# Minibinder design against an Inhella ABC transporter substrate-binding protein

This site on the ABC transporter substrate-binding protein from Inhella sp. is broad and mostly nonpolar. Aromatic rings and aliphatic side chains spread across its helices, strands and loops, with few polar groups among them. A binder has to cover this uneven, greasy surface with little help from hydrogen bonds or charge pairs.

Target sequence: MKTSILRHPSLAALLLALGLGSAQAQNAWIVGQSAPLTGSNAAFGQDIRDGALAYFKSVNAQGGVAGAPIELVTLDDQNQRETAGENTTKLLQTRGLVALFGYASATLSLDAMPQAEKAGVLFFAPFS

Starting binder, 71 residues in three helices: MTREEYLAVKEAVAPLLDLPADVPDEEFERALERIREAARGVAGPRGEVLEHMAAGMRPDVEGARRYARRQ

Predicted structure:
């Protein structure tokens, strides 16, 4: 009665390949946005999101940056200051976040800007 | 990104935060170009992303003007 213990070096290679899949998911350049997508000011919020999204899609069609896409993540704040603040907390926890972008008003930016500054994250919001 | 790079871009962005929604096109474009110049000073691919973010703000101006015409 003899039993061979099979070595499976391909199992280790398979696990490494699965780990590479996770690393590739981290290659996007995340741009975070809070905007009114519903509620009051939704037409404006949708316009600024759609314009930026179209621009970033054109950049990605050219190969993105260093082989990685720029992904715009827009959270709906319903034109509510508190919701924009909560959205900002979520966005700042997002892996790959480069900066925050295009908040729809000074009021919606009031809770976001201190959080961004504390986190060392740039805040691009021209209509504050 | 280094602290010096962060502060340079942040300082370039700050005047844009104070511009009114009806800012003249020429003034808005000058503000964007200052940001693009600061972003070019950021080493590596992150600087290029920041340049594209500045360019991506132009559609925000167009959207704001469409919205203002409806008011």
């Amino acid at each position: 009665m003899k039993t061979s213990i099979l070595r499976h070096p391909s199992l280790a290679a398979l696990l490494l390949a699965l780990g590479l899949g996770s690393a590739q998911a981290q290659n996007a350049w995340i741009v975070g946005q809070s905007a009114p997508l519903t509620g009051s000011n939704a037409a404006f919020g949708q316009d600024i999101r759609d314009g930026a999204l179209a621009y970033f899609k054109s950049v990605n069609a050219q190969g993105g940056v260093a082989g990685a896409p720029i992904e715009l993540v827009t959270l709906d704040d319903q034109n509510q200051r508190e919701t924009a603040g909560e959205n900002t907390t979520k966005l700042l926890q997002t892996r790959g976040l480069v900066a925050l972008f295009g908040y729809a008003s000074a009021t919606l930016s009031l809770d976001a800007m201190p959080q961004a500054e504390k986190a060392g994250v740039l805040f691009f919001a021209p209509f504050s | 990104m280094t602290r010096e790079e962060y502060l340079a871009v942040k300082e370039a962005v700050a005047p844009l935060l104070d511009l009114p929604a009806d800012v003249p096109d020429e003034e808005f474009e000058r503000a964007l170009e200052r940001i693009r110049e600061a972003a070019r000073g950021v080493a590596g691919p992150r600087g290029e992303v920041l340049e594209h973010m500045a360019a991506g703000m132009r559609p925000d101006v167009e959207g704001a003007r469409r919205y203002a015409r409806r008011q």

Every structure and outcome here is a computed prediction, and none comes from the lab.

At the start, binder helix 1 lies along the target stretch from E117 to P126, and I35 of helix 2 meets target F124. Helix 3 covers the rest, from target W29 and V65 at one end to target F44 and D47 at the other. Each round is compared with the baseline, the best design so far. Target residues are always marked as such, and all others belong to the binder.

Round 1. With L19K, R46M and E48R, the design ranks lower than the baseline. M46 settles against target V98, R48 keeps the contact that E48 had with target V65, and K19 only grazes target S128. Meanwhile V49 loses target V98, and the salt bridge from R66 to target D47 opens. All three swaps alter charge, and their effects cannot be separated.

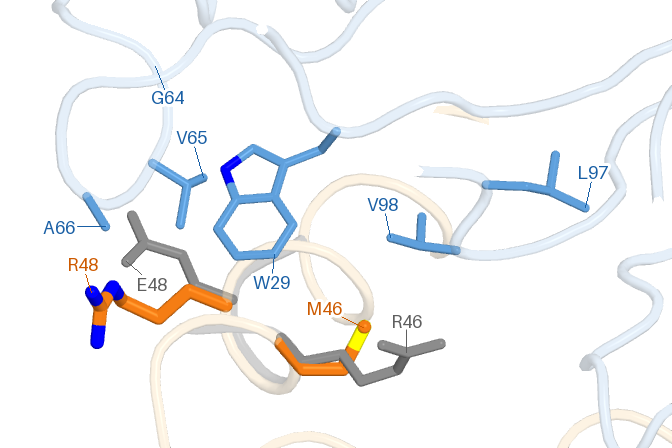
R46M and E48R near target W29, V65 and V98, with old side chains in gray, new ones in orange and target residues in blue. In every panel, a dashed line is a polar contact in that particular model; the text goes by what most predictions agree on, which may be fewer bonds.

Round 2. The single swap F28Q is predicted to be harmful. Neither residue at this helix 2 position makes lasting contact with the target, yet V61 loses target F127 and R66 loses its salt bridge. The phenylalanine may support the binder's own fold in a way that polar glutamine cannot.

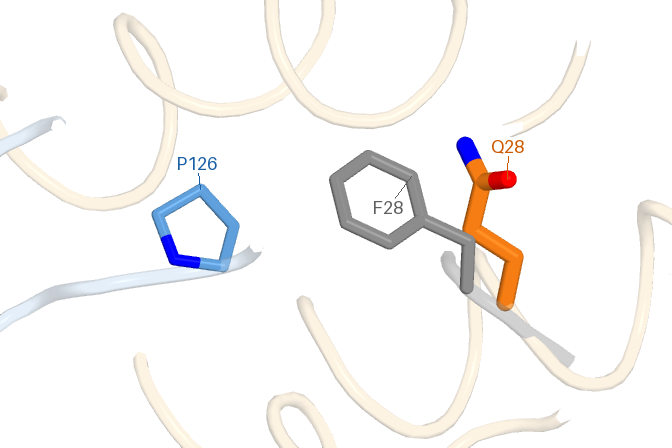
F28Q, shown with target P126.

Round 3. M53F ranks far worse. In the middle of helix 3, M53 fits among target V31, A99, F101 and F124. The ring picks up target F56 and V98 but gives up target F101, and I35, V49 and R66 lose contacts too. A flexible methionine probably follows this pocket's shape better than a rigid ring does.

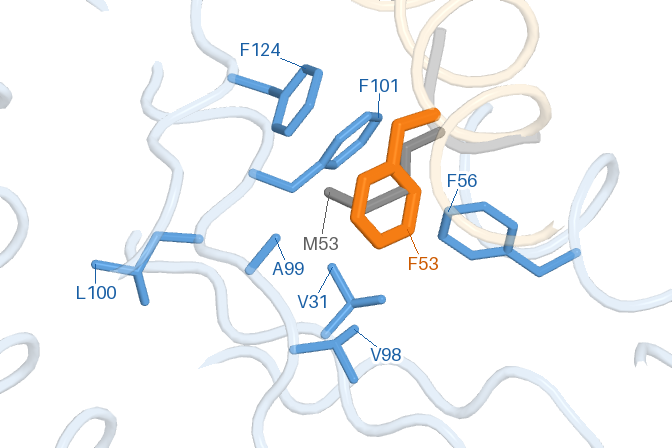
M53F among target V31, F56, V98, A99, F101 and F124.

Round 4. Pairing Y6L with L19W ranks much lower. Y6 in helix 1 spans target G120, V121 and L122, whereas the shorter leucine misses target V121. The R66 salt bridge also goes. Loop residue 19 has no stable partner before or after, so the cost could come from reduced coverage, an unpartnered tryptophan, or both.

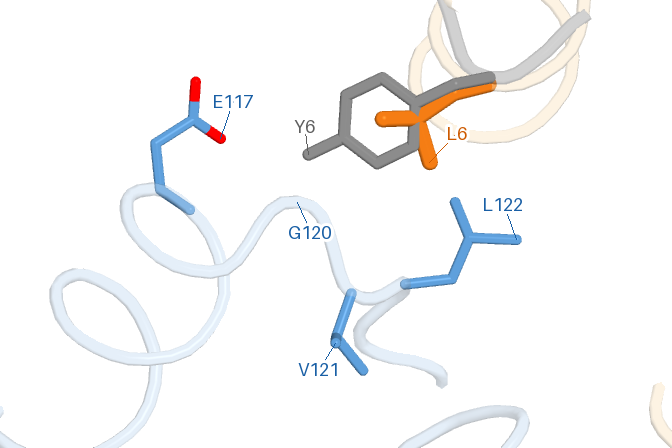
Y6L beside target E117, G120, V121 and L122.

Round 5. A21R and L50N together rank far lower, and the binder can no longer be placed reliably on the target. In the baseline, L50 rests on target L122 and F124, while A21 only brushes target F127. A polar amide in that oily patch is the likelier cause, although neither swap is tested alone.

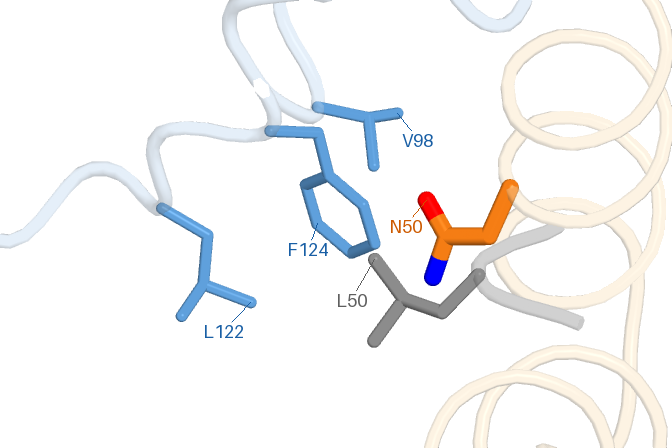
L50N near target V98, L122 and F124, with the variant laid onto the earlier design's pose.

Round 6. The combination of I35L and E48Y is predicted to be very harmful. Residue 35 still touches target F124, and residue 48 still touches target V65. The contacts do not explain the drop.

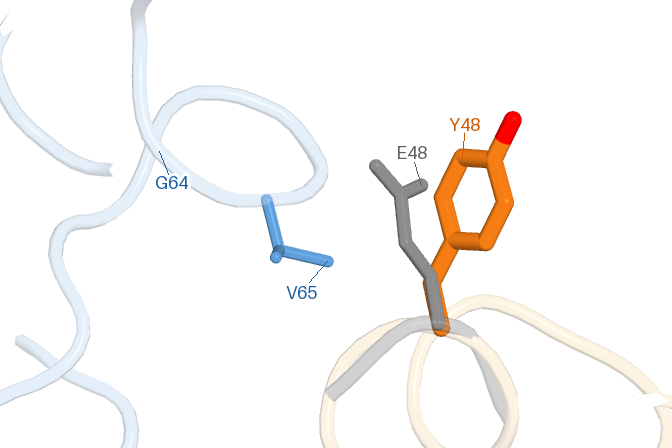
E48Y next to target G64 and V65.

Round 7. A54I with D60N ranks worse. D60 lies against target I48, F101 and F127, but asparagine keeps only target I48. I54 loses alanine's faint touch on target F124, and the R66 salt bridge breaks. Thinner contact with the target's rings may be the cost, and either swap could contribute.

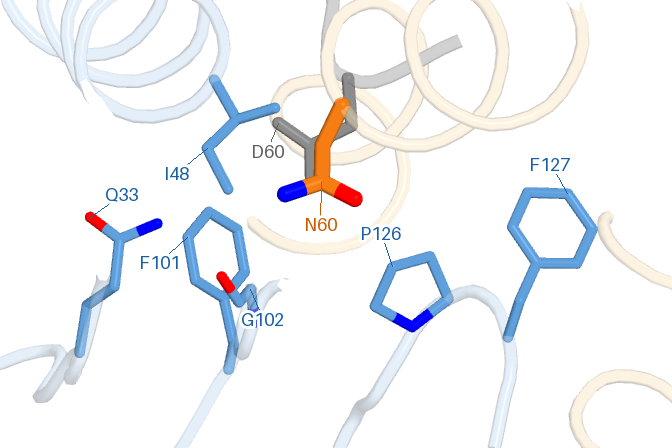
D60N with target I48, F101, P126 and F127.

Round 8. The triple swap V13A, L19A and Y67F ranks lower. A13 falls short of target F124, which I35 also loses. F67 stays on target F44 but lacks the hydroxyl that hydrogen-bonded to target N41. New contacts from A19 and A21 to target F127, and from L17 to target F123, apparently fail to compensate.

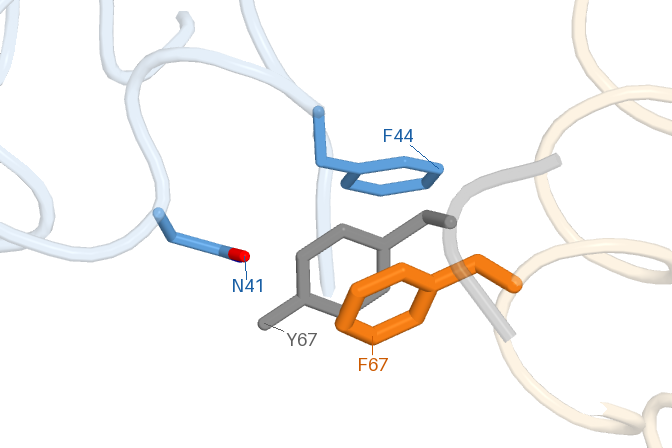
Y67F beside target N41 and F44.

Round 9. P59G ranks higher and becomes the baseline. Proline pressed on target G51, while glycine only skims target I48, G51 and A52. R70 takes over the salt bridge to target D47 from R66, although I35 and V61 lose their packing. Removing a rigid ring from within helix 3 may let it settle more comfortably against the target helix. Losing the R66 bridge evidently need not lower a design's rank.

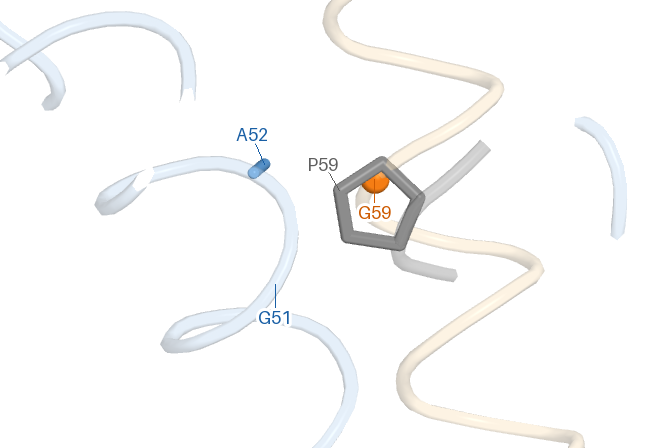
P59G opposite target G51 and A52.

Round 10. G63R ranks below the new baseline. Glycine sat lightly by target D47 and I48, and arginine now leans on target D47 and G51 without forming a salt bridge. I35 regains target F124, but D60 loses target F101 and Y67 loses target A43 and D47. The long side chain may wedge the two helices apart.

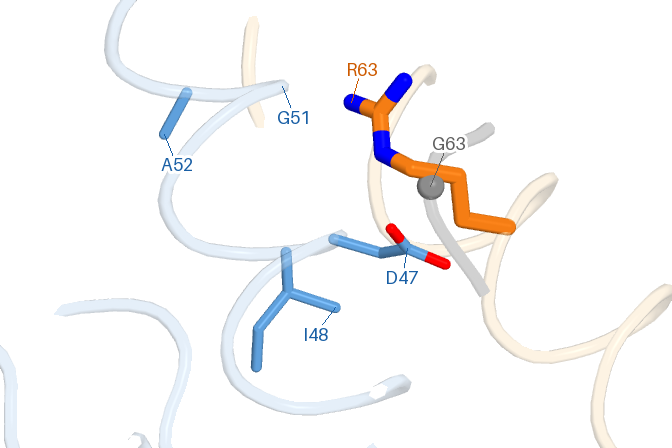
G63R facing target D47, I48, G51 and A52.

Round 11. G63W plus R66K is predicted to be harmful. Tryptophan reaches target F44 while Y67 loses target F44 and A43, which suggests that the two binder rings compete for space. K66 lacks even the light contacts of R66, and D60 again leaves target F101. Despite gains at L17 and M53, the result fits a shortage of room at position 63.

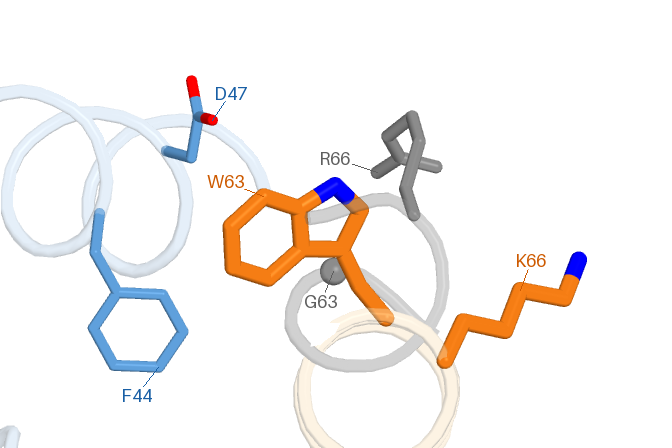
G63W and R66K near target F44 and D47, with the old binder laid onto the new pose.

Round 12. Swapping in L16F and R70M gives a much lower rank. F16 makes firmer contact with target P126, but neutral methionine cannot replace the salt bridge between R70 and target D47. That lost charge pair is a plausible cause, though F16 may share the blame.

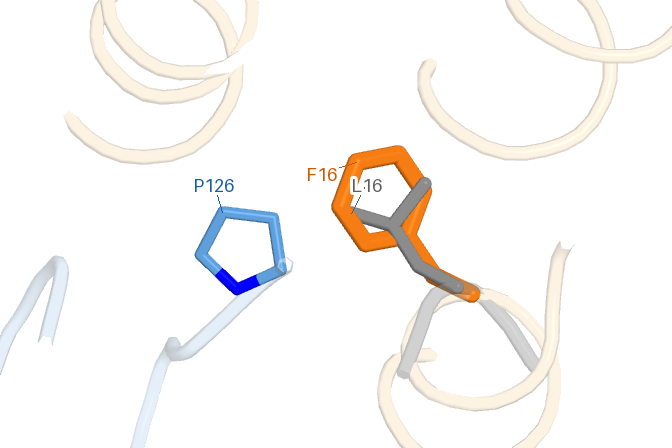
L16F beside target P126.

Round 13. L19Y with G56Y ranks far worse. Y19 finds no lasting partner. Where G56 made only glancing contacts, tyrosine presses on target G51, A52, Y55 and F101 and hydrogen-bonds to the backbone of target A52. However, A55, D60 and A64 lose target Y55, F101 and F44, respectively. The bulky ring may make its contacts at the expense of the rest of helix 3.

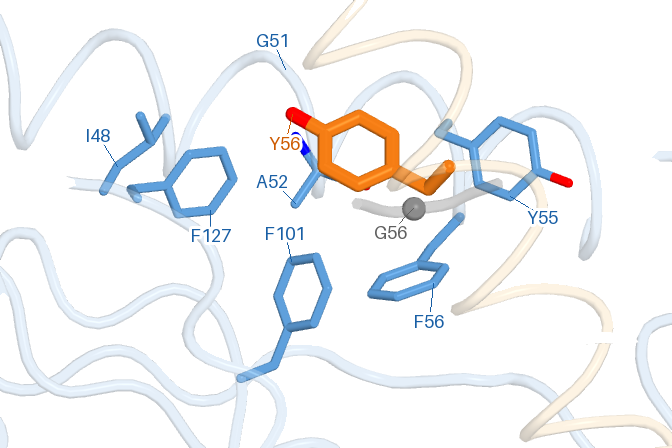
G56Y among target G51, A52, Y55, F56 and F101.

Round 14. L17F with M57Y is predicted to be helpful, and both swaps enter the baseline. F17 extends leucine's contact with target A125 to target M113 and P126. Y57 sits more loosely than the methionine, which rested on target F101, F124 and P126. Elsewhere L16, I35 and L50 gain target A125, F124 and V98, respectively. Wider nonpolar coverage could explain the gain, but the credit belongs to the pair.

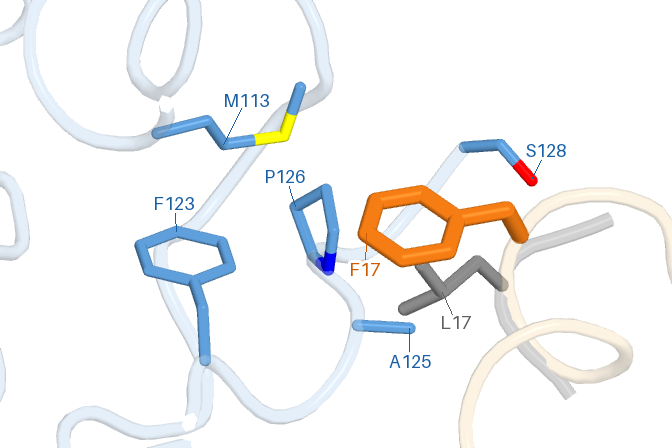
L17F with target M113, F123, A125 and P126.

Round 15. Together, V13I, G56T and R70H rank lower. I13 keeps target F124, and T56 fills in against target A52, Y55, F56 and F101. Y57 gains contacts, but V49, D60 and V61 each lose some. The shorter, mostly neutral histidine also drops the salt bridge to target D47. Crowding at 56 and lost charge at 70 would echo rounds 13 and 12, though neither is isolated.

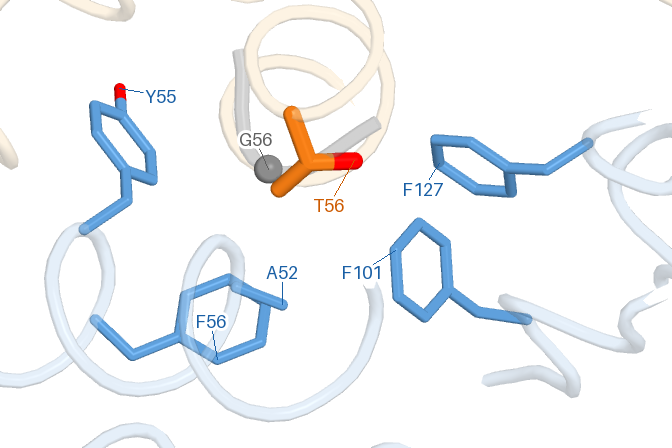
G56T among target A52, Y55, F56 and F101.

Round 16. A55S ranks about the same, so the baseline is unchanged. Serine lies against target Y55 just as alanine does, and its added hydroxyl appears harmless.

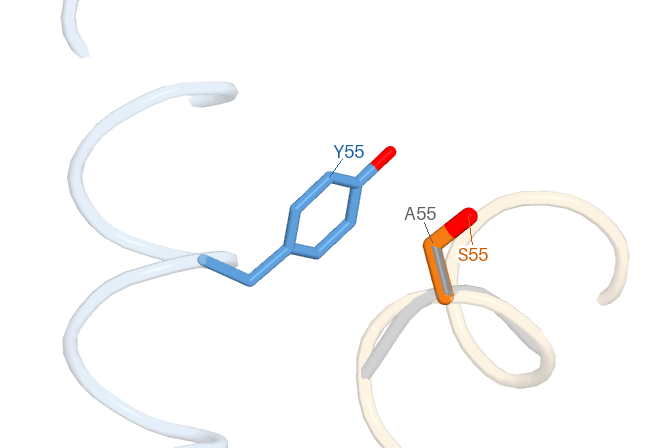
A55S beside target Y55.

Round 17. Combining V13I, A55S and D60A ranks better, and all three swaps are kept. I13 now reaches target L122 as well as F124, S55 stays on target Y55, and A60 keeps target I48 while trading target F101 for F127. Y57 gains target F124 and a hydrogen bond to the backbone of target A125, although L16 and L50 lose some contact. Since A55S alone changed little, the other swaps probably matter more. Alanine may suit these nonpolar surroundings by being small as well as uncharged, given that the design with neutral but polar N60 ranked worse.

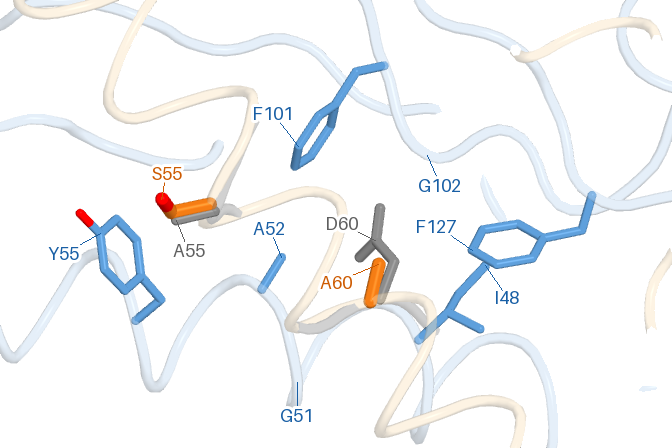
D60A and A55S with target I48, Y55, F101 and F127.

The round 17 design is the best overall and ranks far higher than the start, with a confidently predicted interface. It carries V13I, L17F, A55S, M57Y, P59G and D60A.

Final sequence: MTREEYLAVKEAIAPLFDLPADVPDEEFERALERIREAARGVAGPRGEVLEHMASGYRGAVEGARRYARRQ

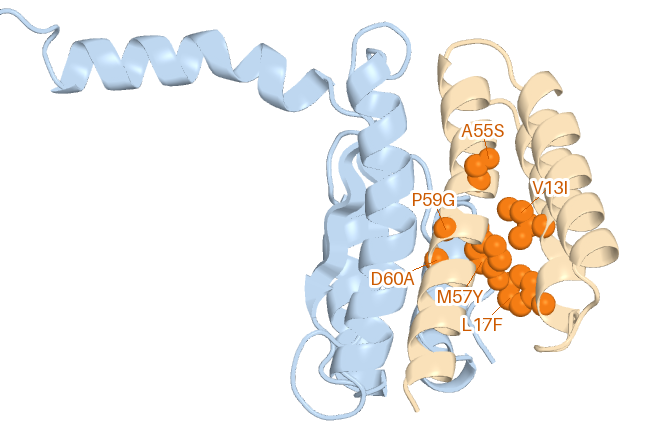
The whole final complex, with the target in pale blue, the binder in pale orange and side chains that differ from the start as orange spheres.

For this target, the predictions favor broad nonpolar coverage. Along helix 1, that means aromatic Y6 and F17 with aliphatic V9 and I13 over the target stretch from G120 to P126. At the center, it means I35, V49, L50 and a flexible M53, with Y57 supplying both a ring and a hydrogen bond. Where helix 3 runs close to the target helix, they favor small residues: alanine or serine at 55, glycine at 56, 59 and 63, and alanine at 60. Polar contacts complete the modelled interface, pairing K10 with target E117, H52 with target Y55 and R70 with target D47.

Single swaps argue against phenylalanine at 53, proline at 59, arginine at 63 and glutamine in place of F28. Combined swaps suggest, less certainly, avoiding a polar residue at 50, smaller side chains at 6 and 13, bulk at 56 and loss of the positive charge at 70. A larger side chain that adds contacts tends to rank lower when its neighbors lose theirs.